Q: The target is a PASTA domain-containing protein from a Chloroflexota bacterium.

Target sequence: MEGEPQVKEVAPAATVGPFEQGTMPNLRNVERAEAERVLAELGVSVIVIEVATNDVAPGRVFGQSPAAGEPLESGDVVNLILSAEPAGDEAQEE

Starting minibinder: QRLTTSEKRYRFFKKQFERRRRFLKRLAGGNDELIREIDEDFREAERKIERFNRDGDTDDDADLEDLMRAFQKMFARQLKRILKKLKKQ

Here is the predicted structure of the unmutated complex.
């Protein structure tokens, strides 16, 4: 038996560190609210897509477009791909 | 004033599509069938943008908003489909 819950092995949510002006920040593993708050200050349009993944805890950023470090201009569209509840049940929970 | 409205619109869509295409291809890894599907979807999207620009070179914001919404739905579907196929392998 896995004697300890894997919850303790889940990394803490990331914080948004320093990033170059005019570039996309690294939002991986950042909680949704924090990611949206940071992006709102950058003058971009944010669109959220939720997917079932195991890569990060639910409610955190699994992926982003554009990638971290890419040029980012006012009016750009940013896609935040958020982790949702674990996969595997989608077809059965219909 | 270097770019017309139509050129700015085309560049804007192309930038967004390239970013999304790159993300999806990275996710698909070396799966050639998924990569081909991704490329075909984005070529279709580009053809729609080209028709939109040719037909009116219009500033009709409602039509543009509808087109952007359709492209976002396509991206979300493709993303979910890729993740589902990768898990079945």
């Amino acid at each position: 038996m896995e004697g300890e819950p894997q919850v303790k092995e889940v990394a803490p949510a990331a914080t948004v560190g320093p990033f170059e002006q005019g570039t996309m920040p690294n939002l991986r593993n950042v909680e949704r609210a924090e990611a949206e708050r940071v992006l709102a200050e950058l003058g971009v349009s944010v669109i959220v897509i939720e997917v079932a993944t195991n890569d990060v805890a639910p409610g955190r950023v699994f992926g982003q477009s554009p990638a971290a470090g890419e040029p980012l201009e006012s009016g750009d569209v940013v896609n935040l791909i958020l982790s949702a509840e674990p996969a595997g049940d989608e077809a059965q929970e219909e | 004033q270097r770019l017309t409205t139509s050129e700015k619109r085309y560049r804007f869509f192309k930038k967004q599509f390239e970013r999304r295409r790159r993300f999806l291809k990275r996710l698909a890894g070396g799966n050639d069938e998924l990569i081909r599907e991704i490329d075909e979807d984005f070529r279709e999207a580009e053809r729609k943008i080209e028709r939109f620009n040719r037909d009116g070179d219009t500033d009709d914001d409602a039509d543009l908003e509808d087109l952007m919404r359709a492209f976002q739905k396509m991206f979300a579907r493709q993303l979910k489909r890729i993740l589902k196929k990768l898990k079945k392998q």

A: All structures and effects on binding here are model predictions, with no assay behind them.

Q: On the binder's first helix, Q16 packs against target V77 and hydrogen-bonds to its backbone, while L27 rests on target F62. If Q16K and L27G were made, would binding suffer?

A: Yes, predicted binding would suffer badly, with no reliable pose left. Lysine cannot accept a hydrogen bond as glutamine can, and glycine removes a greasy side chain and loosens helices. Either could be responsible.

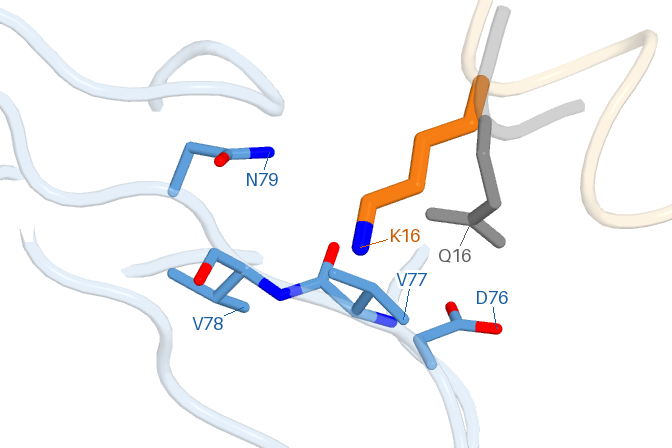
Q16K laid onto the starting pose near target D76, V77, V78 and N79, with the old side chain gray, the new one orange and target residues blue. Dashes in these pictures mark polar contacts in a single prediction; the description keeps to bonds found in a majority of the models.

Q: Binder R26 grazes target A67, and A76, on the third helix, packs against target I49. Would an R26K, A76D variant outcompete the template, the best design so far?

A: Plausibly not; they look evenly matched, so the template stays. K26 finds no steady partner and the aspartate only brushes I49, while binder K80 gains packing on target V51. Both old contacts seem dispensable or easily offset.

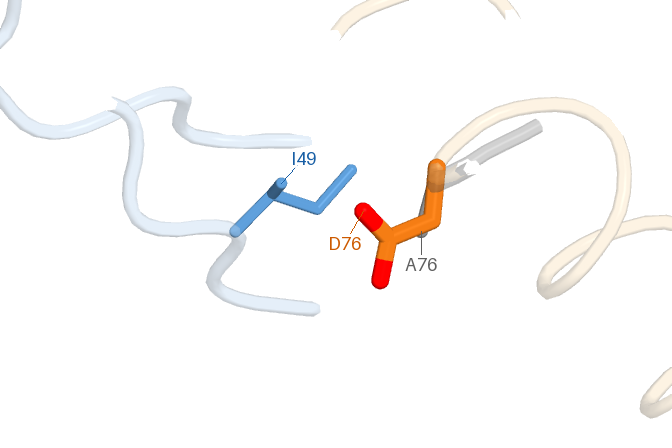
A76D beside target I49.

Q: Binder F12 packs on target V77, and R22 forms a salt bridge with target E70. Is binding lost with F12Q and R22A?

A: Yes, predicted binding declines. Q12 packs against and hydrogen-bonds to target D76 and the V77 region, but A22 has no stable contact. Binder R19 also loses its bridge to E70, and binder Q72 and F75 let go of target N79. The new polar contacts apparently cannot cover these losses.

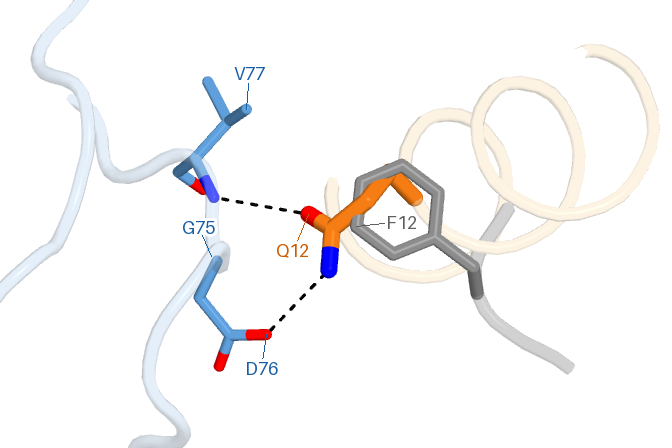
F12Q with target G75, D76 and V77.

Q: Binder R19 bridges target E70 and D76, packs on P66, and makes backbone hydrogen bonds involving S65 and P71. Binder Q72 packs on target I47 and hydrogen-bonds to N79. Predict the consequence of R19K with Q72R for target engagement.

A: Probably much weaker engagement, and the model cannot place the binder with confidence. Lysine keeps the charge but lacks arginine's spread of hydrogen-bond donors, while R72 adds bulk and charge beside I47. Their effects cannot be separated.

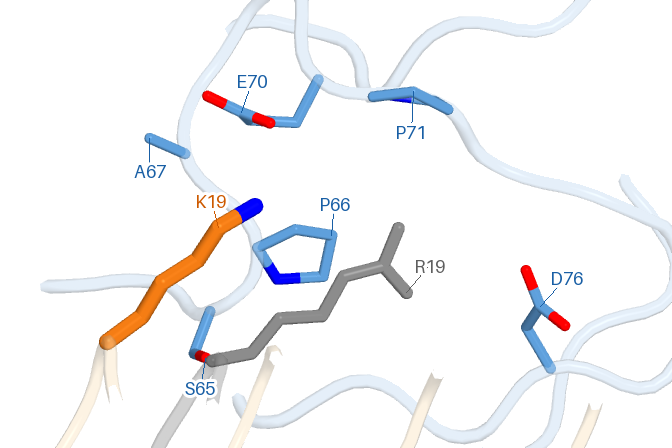
R19K among target S65, P66, A67, E70, P71 and D76.

Q: If binder F12, on target V77, and A76, on target I49, were changed by F12E and A76E, would binding suffer?

A: Yes, it is predicted to suffer. Both glutamates keep the packing, and E12 hydrogen-bonds to the V77 backbone, but it lies close to the target's acidic D76, where repulsion is likely. Binder R20 gains a hydrogen bond to target N79, while Q72 and F75 lose that residue and Q72 also leaves I47.

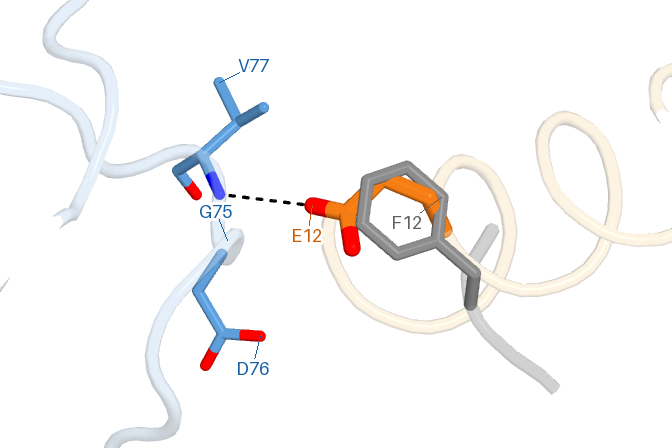
F12E with target G75, D76 and V77.

Q: Binder L27 sits against target F62, and A76 against target I49. Would an L27K, A76L variant outcompete the template?

A: No, plausibly it would lose by a wide margin, and no dependable complex emerges. Lysine brings a charge to a hydrophobic contact, and leucine may need more room than alanine leaves.

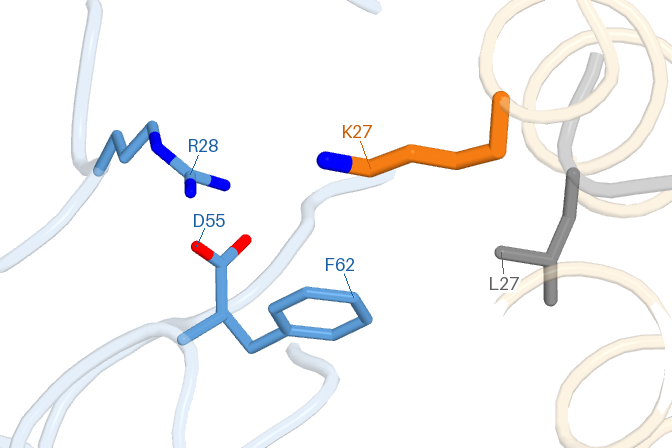
L27K near target R28, D55 and F62.

Q: Is binding lost when L27K is paired with R22G, changing the binder's contacts with target F62 and E70 respectively?

A: Yes, predicted binding declines steeply, again without a trustworthy pose. Glycine gives up the salt bridge and may weaken the helix. Every variant lacking L27 has fared badly, which suggests it matters, though it never changes alone.

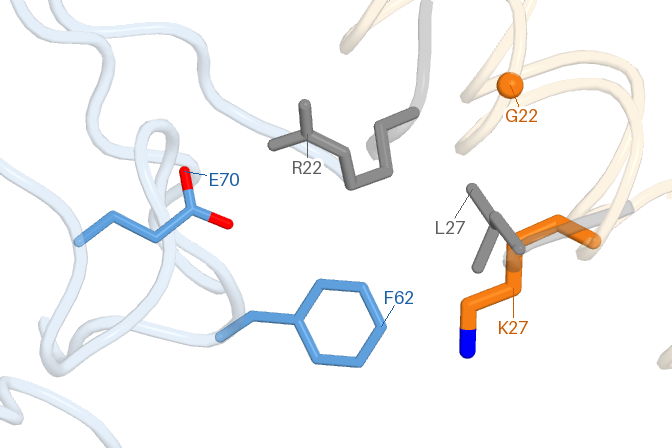
L27K and R22G with target F62 and E70.

Q: Binder R20 lightly touches target S65, V77 and N79, and L83 packs on target V51 and F62. Predict the consequence of R20Q with L83M.

A: Probably stronger engagement, and this variant becomes the template. Q20 hydrogen-bonds to target N79, while binder Q72 stops doing so. M83 keeps both of leucine's partners, and its flexible chain may fit them better. Neither substitution can take the credit alone.

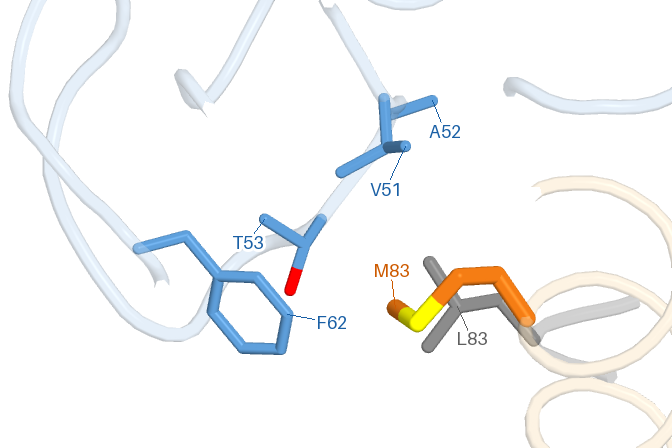
L83M with target V51, A52, T53 and F62.

Q: Binder F23 lies on target G63, Q64 and I81, and A76 on target I49. If F23L and A76Q were made, would binding suffer?

A: Yes, heavily, by prediction. L23 touches Q64, S65 and I81 but not G63, and Q76 scarcely reaches I49. Binder R19 loses its bridge to target E70, and Q72 its packing on I47. A flat ring may cover the strand at glycine better than branched leucine does.

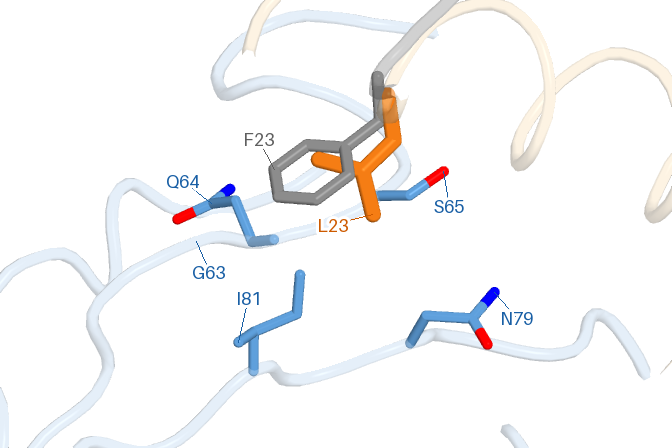
F23L with target G63, Q64, S65, N79 and I81.

Q: Binder R19 still bridges target E70 and D76 and contacts S65, P66 and P71, while K87 now only skims target A52 and A91. Would an R19H, K87A variant outcompete the template?

A: Plausibly not; they look evenly matched, and the template is kept. H19 retains the S65 bond and packs on P66 and E70, without salt bridges, and A87 has no lasting contact. Binder Q20 gains a backbone hydrogen bond with S65, while K15 loses its bridge to E73 and F23 its packing on Q64. Ring packing may partly replace charge pairing, so arginine is not indispensable here.

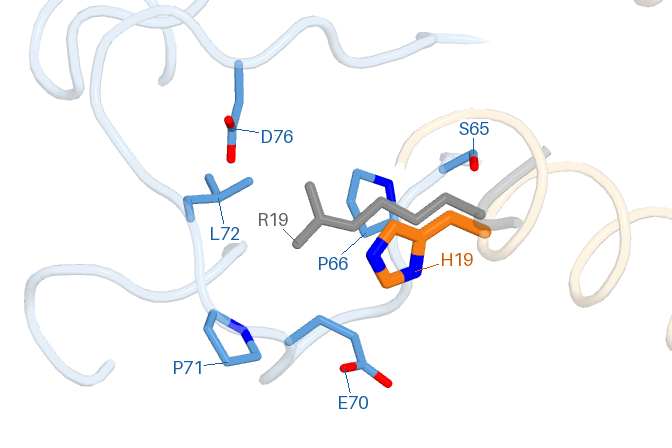
R19H among target S65, P66, E70, P71, L72 and D76.

Q: Binder K15 forms salt bridges with target E73 and D76, and F23 packs on target G63, Q64 and I81. Is binding lost with K15R and F23Y?

A: No, the model has it gaining, and both substitutions join the template. R15 keeps both bridges, packs against those acids and hydrogen-bonds to the P71 backbone. Y23 extends the ring's contacts to S65, and binder Q16 gains a hydrogen bond to target D76. Each seems to preserve useful chemistry while reaching further.

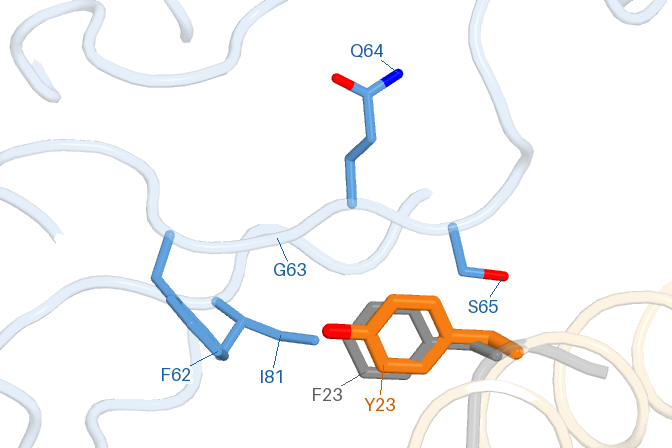
F23Y with target F62, G63, Q64, S65 and I81.

Q: Binder F12 now just grazes target G75, D76 and V77, and D32, on the second helix, has no steady target contact. Predict the consequence of F12K with D32P.

A: Probably weaker engagement. K12 hydrogen-bonds to the backbone of target S74, and P32 stays out of the interface. However, binder R15 loses its bond to P71, and Q16 its bonds to D76 and V77. Lysine may disturb these neighbors, or proline may alter the fold.

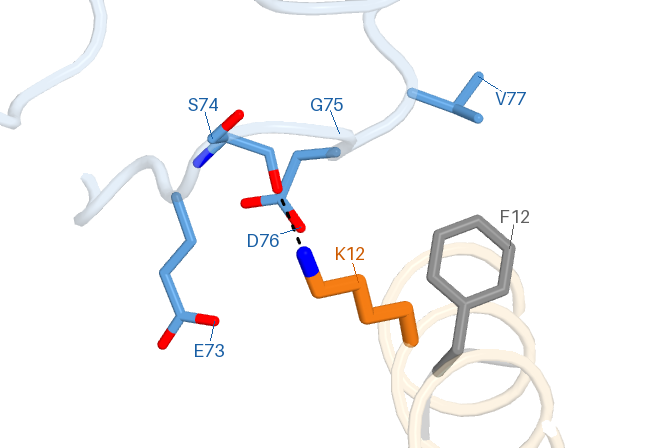
F12K with target E73, S74, G75, D76 and V77.

Q: Binder L79 packs on target I49, V51 and I81, and M83 on V51 and F62. If L79Q and M83I were made, would binding suffer?

A: Yes, the predicted loss is severe and the pose becomes uncertain. Glutamine puts a polar amide against a hydrophobic patch, probably a costly thing to bury. Isoleucine, branched near the backbone, may also fit less well than methionine or leucine.

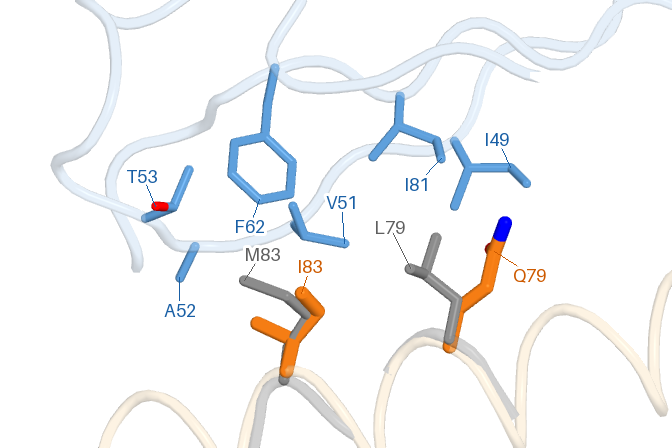
L79Q and M83I laid onto the template's pose, with target I49, V51, A52, T53, F62 and I81.

Q: Binder R15 engages target P71, E73 and D76, and A76 touches target I49. Would an R15K, A76F variant outcompete the template?

A: No, plausibly it would lose by far. K15 keeps the salt bridges but not the packing or the P71 bond, and binder Q16 loses its hydrogen bonds to D76 and V77. F76 does pack on I49. Since earlier templates accommodate K15, the bulky ring may share the blame.

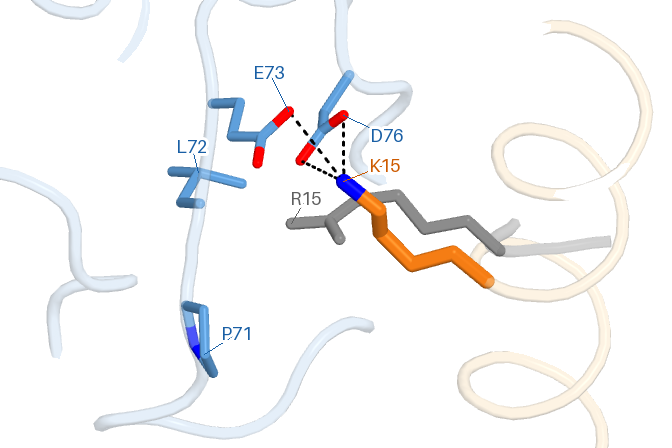
R15K with target P71, L72, E73 and D76.

Q: Binder F12 brushes target G75, D76 and V77, and R22 bridges target E70. Is binding lost with F12Y and R22K?

A: Yes, predicted binding falls sharply, and no convincing pose remains. Both substitutions are chemically mild, and the contacts do not explain so large a drop.

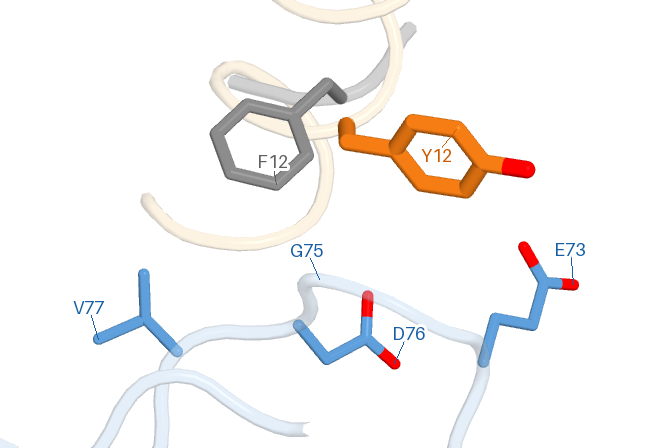
F12Y laid onto the template's pose, near target E73, G75, D76 and V77.

Q: Predict the consequence of R15Q with A76L, at the binder positions that contact target P71, E73 and D76, and target I49, respectively.

A: Probably far weaker engagement, with the binder's placement unresolved. Neutral glutamine cannot form salt bridges with the two acids, and leucine may crowd the space by I49.

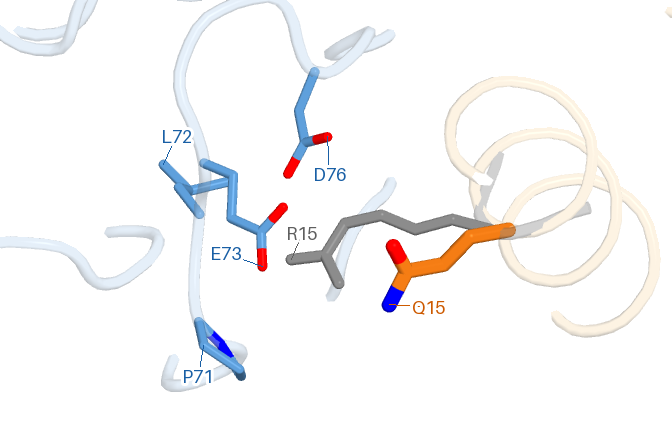
R15Q laid onto the template's pose, near target P71, L72, E73 and D76.

Q: Binder F12 sits lightly by target G75, D76 and V77, and A76 rests on target I49. If F12W and A76L were made, would binding suffer?

A: Yes, greatly, according to the model. W12 packs on V77 and hydrogen-bonds to the G75 backbone, but L76 hardly touches I49. Binder L79 also loses I49, and R15 its bond to P71. The larger side chains may shift the helices instead of adding contact.

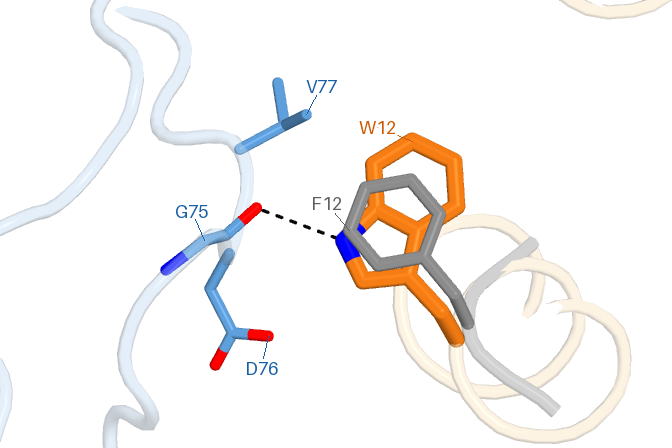
F12W with target G75, D76 and V77.

Q: Which design comes out best overall?

A: The one carrying K15R, R20Q, F23Y and L83M, which has a confidently modelled interface and is predicted to bind better than the start.

Final sequence: QRLTTSEKRYRFFKRQFERQRRYLKRLAGGNDELIREIDEDFREAERKIERFNRDGDTDDDADLEDLMRAFQKMFARQLKRIMKKLKKQ

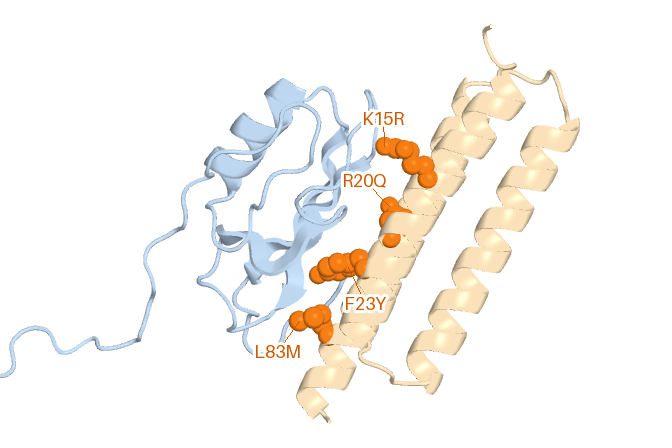
The whole final complex, with the target pale blue, the binder pale orange and side chains that differ from the start as orange spheres.

Q: What does this target want from a binder?

A: The predictions favor a first helix that meets the target's acidic loop residues, E70, E73 and D76, with arginines at binder positions 15, 19 and 22, although histidine is tolerated at 19. They also favor glutamine at 16 for hydrogen bonds to target D76 and V77, and an aromatic ring at 23 across target G63 to S65 and I81.

On the third helix, they favor hydrophobic side chains like binder F75, L79 and M83 over the patch formed by target I49, V51, F62 and I81, with Q72 against I47. Binder position 76 seems best kept small: aspartate is tolerated, but every variant with something larger does worse.

The predictions argue against an acid near target D76, a polar residue at binder position 79, glycine in the first helix, and replacing F12 or L27. Because substitutions always come in pairs, each preference is an inference.